Minibinder edits against a phage head-tail adaptor

The target was a putative SPP1-family phage head-tail adaptor from Rhizobiaceae, possibly a single domain of that protein. The binder was a helical minibinder of 89 residues.

Target sequence: MRTDTIDPGRMTARMELERPVDTPDGQGGISRAFVSAGALWTLIEPRVALITERAGEKIEHLEHDVWIRHRTDVSVGMRFRKGARLLAILSAFDPDESRRYLVCRCRETLR

Starting binder: SRLGRIFLRAFERLAERLSPEERERVFRPFTPEEVAAELERAARRVRSVEQVRGYLHFFFGGLDPEEADAEVERILEEVRAEVEAEAAQ

Modelled complex:
Amino acid sequence: MRTDTIDPGRMTARMELERPVDTPDGQGGISRAFVSAGALWTLIEPRVALITERAGEKIEHLEHDVWIRHRTDVSVGMRFRKGARLLAILSAFDPDESRRYLVCRCRETLR
Amino acid sequence: SRLGRIFLRAFERLAERLSPEERERVFRPFTPEEVAAELERAARRVRSVEQVRGYLHFFFGGLDPEEADAEVERILEEVRAEVEAEAAQ
């Protein structure tokens, strides 16, 4: 990950931050939905493409670093939405401990 | 540069509209010196309207995202027209 050249002028992708809401489904399980936690401007840096196998089927994932202005209300389980694209947040950290940025490591599953 | 002037003027116009509480929120954790340095850096580095927009939203997008987005766009359009007219002098 690069920490030396990010600047706010590159944060040109508007995305919706979404928070999971889990409710009982009446059968001992949960139903998960997502509600908006607001919109924000981001820089999306593609990192890697990964292939995993589930039930004999190959599934492609893209991992991204999503840079946003520092905030304390972003956590694992949330996701970014841009149209049909959904980027699940796997971790979030302050890259230089300056409280200016938050880097969200995200995974986007392709079909 | 023209884009730099657009950015600085738009920034100032947007900042003038903030209450003291909003101003603290917008600029945290930056000291005034850090804000001035970031503004100077931005003015030198912007190469497109999209980058100007990015810098403006970085500072002002945290107040009320929908209201802030609209206000940034309104002010940016106004300032672009002013600066372009001045350049045609």

The site on the target took in an N-terminal stretch (D7, P8, G9, M11 and T12), the strand residues R14, A39, W41, R69 and Y101, and the loop from S98 to R100. Every structure and binding effect described here was computed, not measured. Each mutant carried one edit to the binder and was compared with the parent, the best design up to that point.

1. With F58M, predicted binding came out far weaker than for the parent. F58, on binder helix 4, had nestled among target P8, M11, R69 and Y101, with its backbone hydrogen-bonded to R69. The methionine mutant could not be docked reliably. A flexible chain was probably a poor substitute for a flat, rigid ring here.

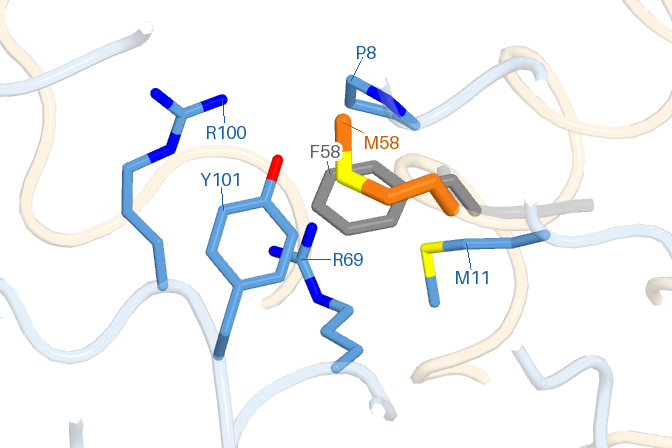
F58M with target P8, M11, R69, R100 and Y101; in the close-ups the old side chain is gray, the new one orange and the target's residues blue. Throughout, dashed lines are the polar contacts of just the one model drawn; the discussion ignores those that don't recur across predictions.

2. Relative to the parent, E50A seemed to leave predicted complex formation unaffected. The glutamate, also on helix 4, had only grazed target G9 and T12, and alanine still brushed T12. The carboxylate apparently contributed little, and the parent was kept.

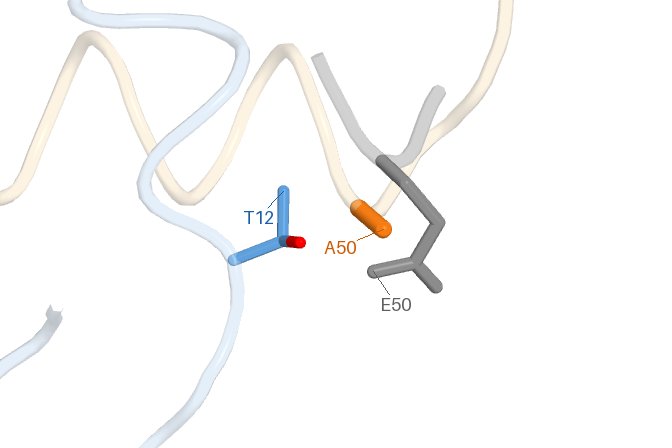
E50A beside target T12.

3. With F59G, the binder's modelled hold on the target loosened, and no trustworthy placement emerged. F59 had hydrogen-bonded to target R69 through its backbone, which glycine could in principle also do. Removing the ring and making the chain more flexible may have unsettled the part of helix 4 that presented that backbone.

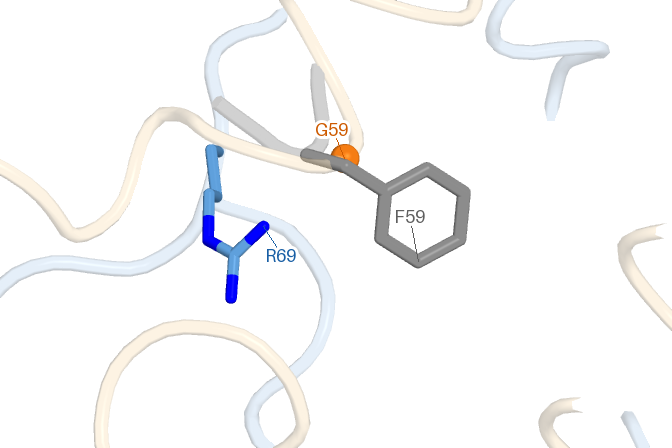
F59G beside target R69.

4. Given V26N, the mutant was expected to equal the parent in binding. This residue of binder helix 2 hydrogen-bonded to target R69 through its main chain both before and after the edit. That would explain why trading a greasy side chain for a polar one mattered so little. The edit was not kept.

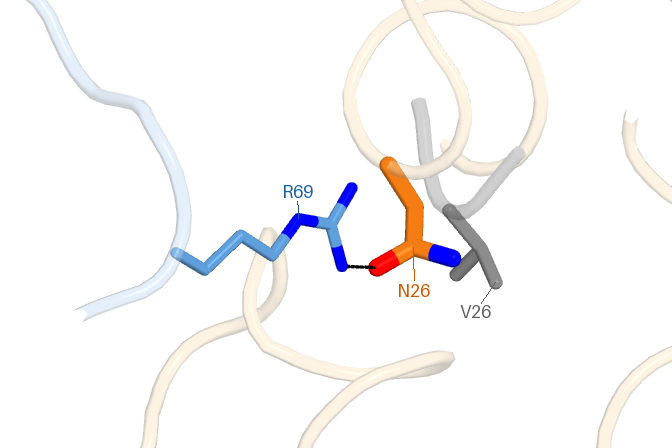
V26N beside target R69.

5. When G54M was introduced, predicted binding was essentially unchanged. The glycine on helix 4 had made only glancing contact with target P8 and M11, whereas methionine lay against G9, T12 and W41. There was evidently room for a side chain, but the cost of ordering a long one may have offset the new packing. Glycine stayed.

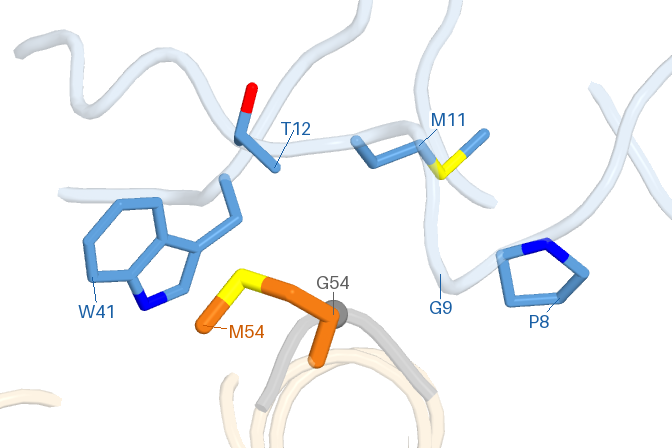
G54M with target P8, G9, M11, T12 and W41.

6. With E50I, computed binding came out about equal to the parent's. Isoleucine rested on target T12, which glutamate had merely skimmed along with G9, and binder P65 came into contact with target A39. Neither brought a net benefit, so the parent stood. Position 50 had now tolerated acidic, small and branched side chains.

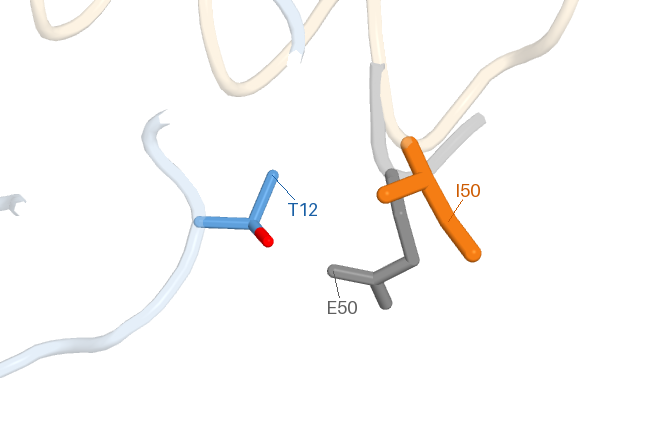
E50I beside target T12.

7. Relative to the parent, F58A was predicted to disfavor complex formation strongly. A methyl group could hardly span the space that the ring had filled between target P8, M11, R69 and Y101. As with methionine, the model found no dependable binding mode, which suggested that the interface leaned heavily on this side chain.

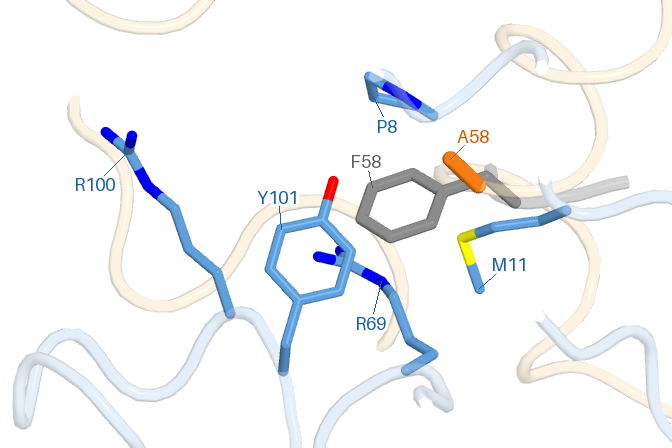
F58A with target P8, M11, R69, R100 and Y101.

8. With F30W, the modelled hold tightened. In the loop after binder helix 2, phenylalanine had lain against target R100. Tryptophan contacted both R69 and R100 and hydrogen-bonded to the backbone of R99, plausibly because an indole offers arginines a broader face and also carries an NH donor. The binder shifted: its P29 traded packing against target R99 for a backbone hydrogen bond to it and met target H70, its E34 reached R99, and its Y55 left target G9. This mutant became the parent.

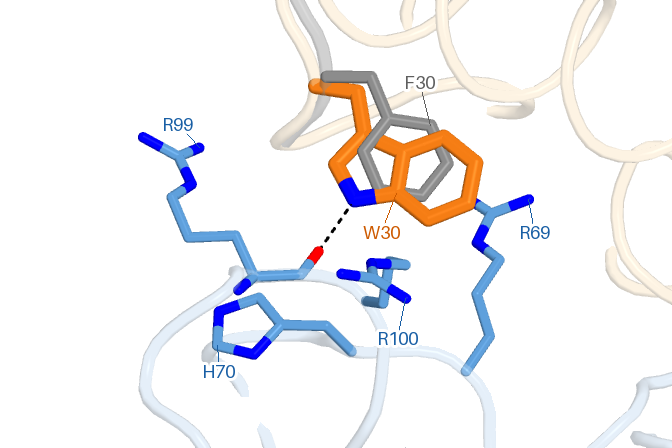
F30W with target R69, H70, R99 and R100, the old binder superposed on the new pose.

9. Given F58L, the mutant was expected to fall short of the new parent. Leucine kept the contacts with target M11 and R69, including the backbone hydrogen bond, but no longer reached P8 or Y101. Hydrophobic character alone seemed insufficient, with the breadth of a ring needed to touch all sides of this pocket.

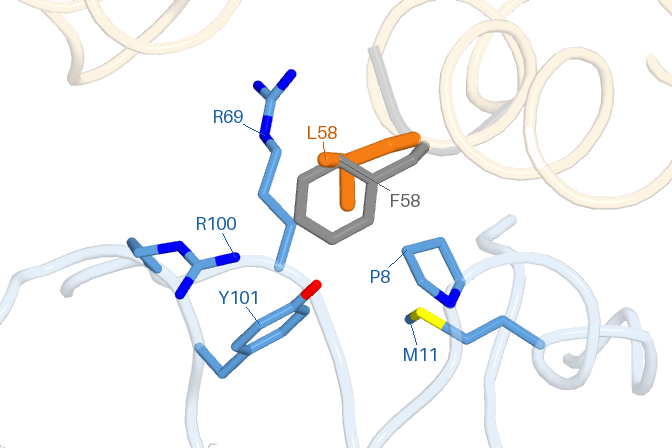
F58L with target P8, M11, R69, R100 and Y101.

10. When W30T was introduced, predicted binding was greatly weakened. Threonine made no persistent contact in place of the indole's interactions with target R69, R99 and R100. The binder moved, and its P29 and E34 lost their recently gained contacts. A restored salt bridge from binder R45 to target D7, and the return of binder Y55 to G9, did not compensate. A small polar residue was probably too short to reach the arginines.

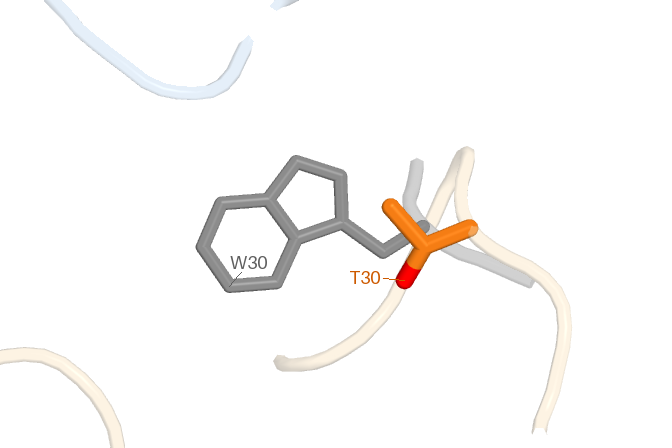
W30T, with the old binder superposed on the new pose and no target residue near enough to draw.

11. With F58R, predicted binding came out far weaker, and the complex had no well-defined arrangement. The edit put a positive charge where the ring had sat against target P8, M11, R69 and Y101. Burying that charge would be costly, especially beside target R69, although the neutral replacements had shown that losing the ring was damaging by itself.

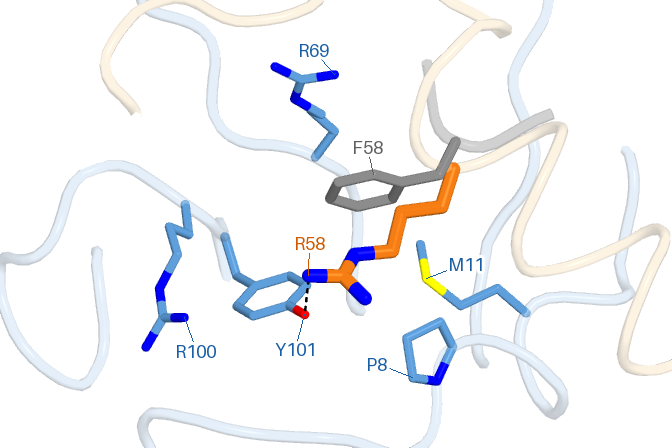
F58R with target P8, M11, R69, R100 and Y101.

12. Relative to the parent, V52I was predicted to favor complex formation. Neither valine nor isoleucine at this helix 4 position made lasting contact with the target, so the effect was presumably indirect, perhaps through packing within the binder. The pose shifted, forming salt bridges from binder E34 to target R100 and from binder R45 to target D7. Binder P29 left target H70 and again lay against R99, while both P29 and W30 lost their hydrogen bonds to R99. The edit was carried forward alongside F30W.

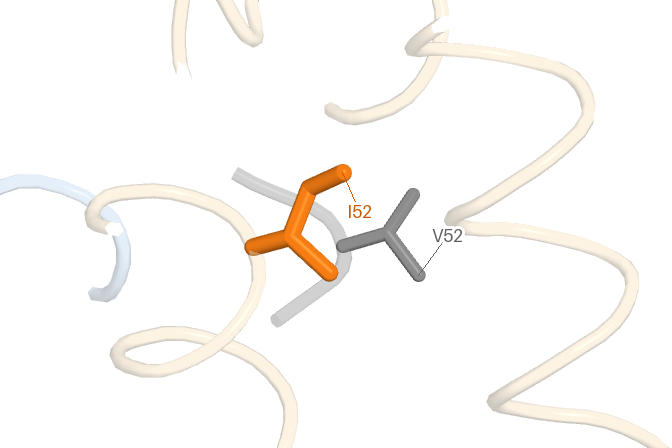
V52I, with no target residue near enough to draw.

13. With F27L, the modelled hold loosened sharply. Both side chains, on binder helix 2, only brushed target R69, and binder F59 even regained its backbone hydrogen bond to that arginine. The contacts did not explain the loss. The ring may have supported the binder's own fold next to the loop carrying W30.

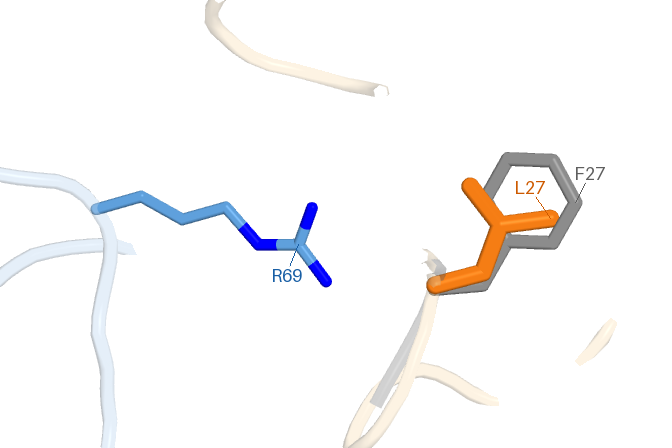
F27L beside target R69, the old binder superposed on the new pose.

14. Given P65G, the mutant was expected to bind less well than the parent. The proline on binder helix 5 had rested on target A39, whereas glycine only skimmed R14, and binder E50 came away from target T12. Replacing the most constrained residue with the most flexible probably cost local rigidity as well as a small nonpolar contact.

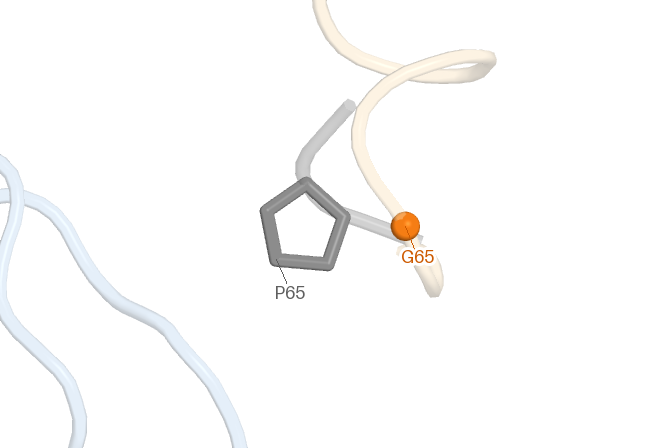
P65G, with the old binder superposed on the new pose and no target residue near enough to draw.

15. When E38R was introduced, predicted binding was much weakened. This glutamate on binder helix 3 had paired with target R100 in the starting design, though in the parent it only grazed P8. Arginine brought a positive charge close to R100, and the salt bridge from binder R45 to target D7 disappeared. Repulsion from a basic patch was the likely cause.

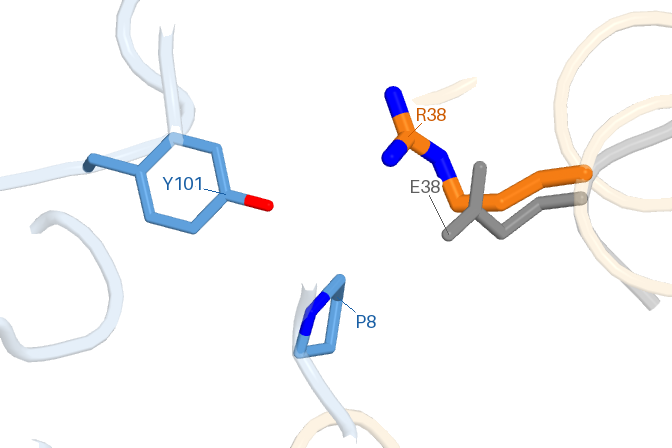
E38R with target P8 and Y101.

16. With G54A, predicted binding came out stronger than for the parent. Glycine had only lightly touched target P8, G9 and M11, while alanine sat snugly against G9, M11 and T12, and binder R53 settled onto target W41. A methyl group probably filled the gap and steadied helix 4 without the ordering cost of methionine, which had brought no gain in an earlier parent. This mutant became the parent.

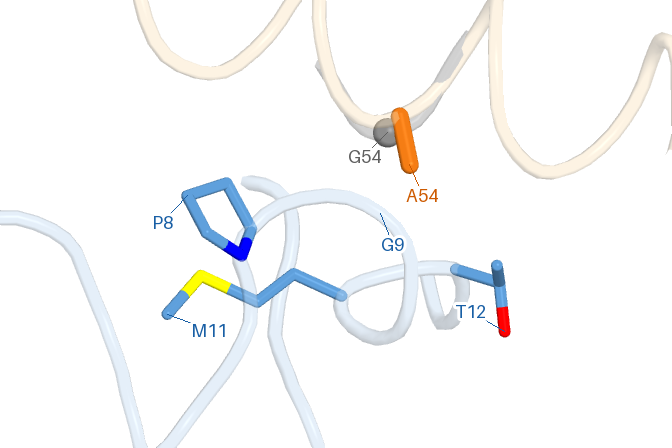
G54A with target P8, G9, M11 and T12.

17. Relative to this parent, F27L was again predicted to disfavor complex formation strongly. Leucine, like phenylalanine, scarcely met target R69. Binder F59 recovered its backbone hydrogen bond to R69, but binder A54 lost contact with target M11. Such modest changes hardly accounted for the result, and its recurrence strengthened the case for a structural role for F27.

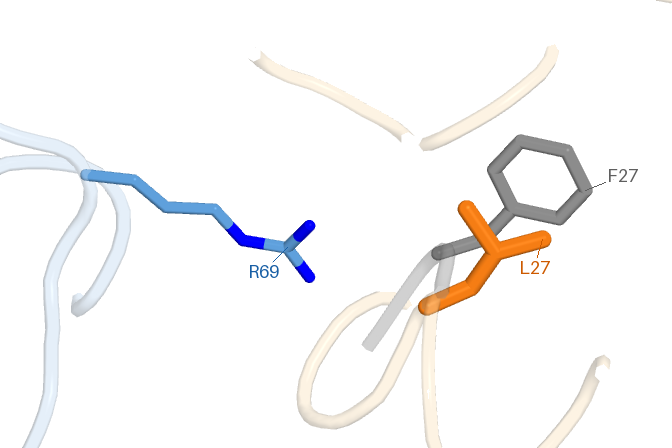
F27L beside target R69.

18. With H57G, the modelled hold loosened greatly. The histidine on helix 4 had both lain against target W41 and hydrogen-bonded to it, whereas glycine was left almost out of reach. Binder Q51, A54 and P65 also lost their contacts with target G9, M11 and A39, respectively, although the bond from binder F59 to target R69 returned. The imidazole seemed to seat this whole side of the interface, and glycine may also have softened the helix.

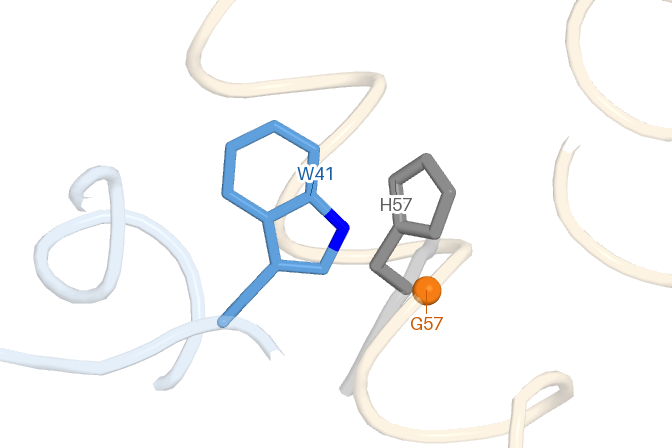
H57G beside target W41.

19. Given F58Y, the mutant was expected to match the parent in binding. Tyrosine preserved the ring's contacts with target P8, M11, R69 and Y101 and the backbone bond to R69, and added a hydrogen bond to the backbone of R100. Binder F59 regained its bond to R69, while binder Y55 lost its own to target D7. The ring appeared to be what mattered, with the polar changes roughly cancelling, and phenylalanine was retained.

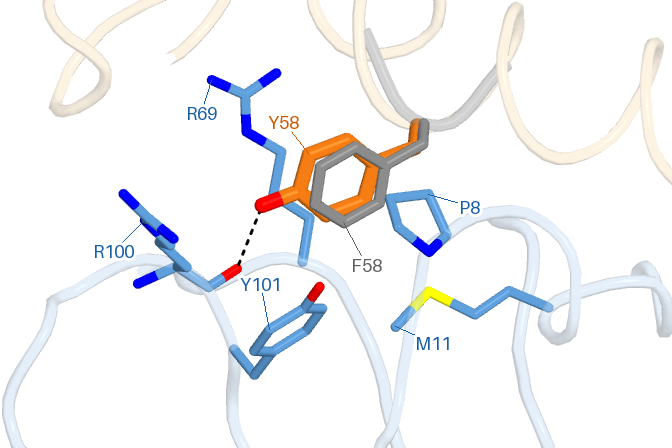
F58Y with target P8, M11, R69, R100 and Y101.

The best design overall was mutant 16, which combined F30W, V52I and G54A. It was predicted to bind far better than the starting design, and its interface was modelled with confidence.

Final binder: SRLGRIFLRAFERLAERLSPEERERVFRPWTPEEVAAELERAARRVRSVEQIRAYLHFFFGGLDPEEADAEVERILEEVRAEVEAEAAQ

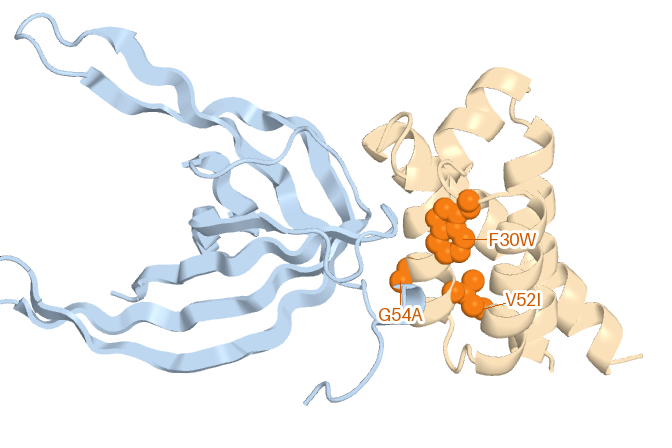
The whole final complex, with the target pale blue, the binder pale orange and the side chains that differ from the start as orange spheres.

Above all, the predictions favored an aromatic ring at binder position 58, phenylalanine or tyrosine, between target P8, M11, R69 and Y101. They also favored tryptophan at 30 against target R100, histidine at 57 against W41, and a compact alanine at 54 against G9, M11 and T12. Proline at 65, resting on target A39, was preferred to glycine. With little or no side-chain contact to the target, F27, I52 and F59 probably helped by shaping the binder, while positions 26 and 50 tolerated the changes tried.

In the final model, the binder backbone at 26, 28 and 58 hydrogen-bonded to target R69. Binder R45 and Y55 engaged target D7, and binder D69 paired with target R14, though these last three binder residues were never edited. The predictions argued against a nonaromatic residue at 58, a smaller one such as leucine at 27 or threonine at 30, glycine at 57, 59 or 65, and positive charge brought close to target R69 or R100.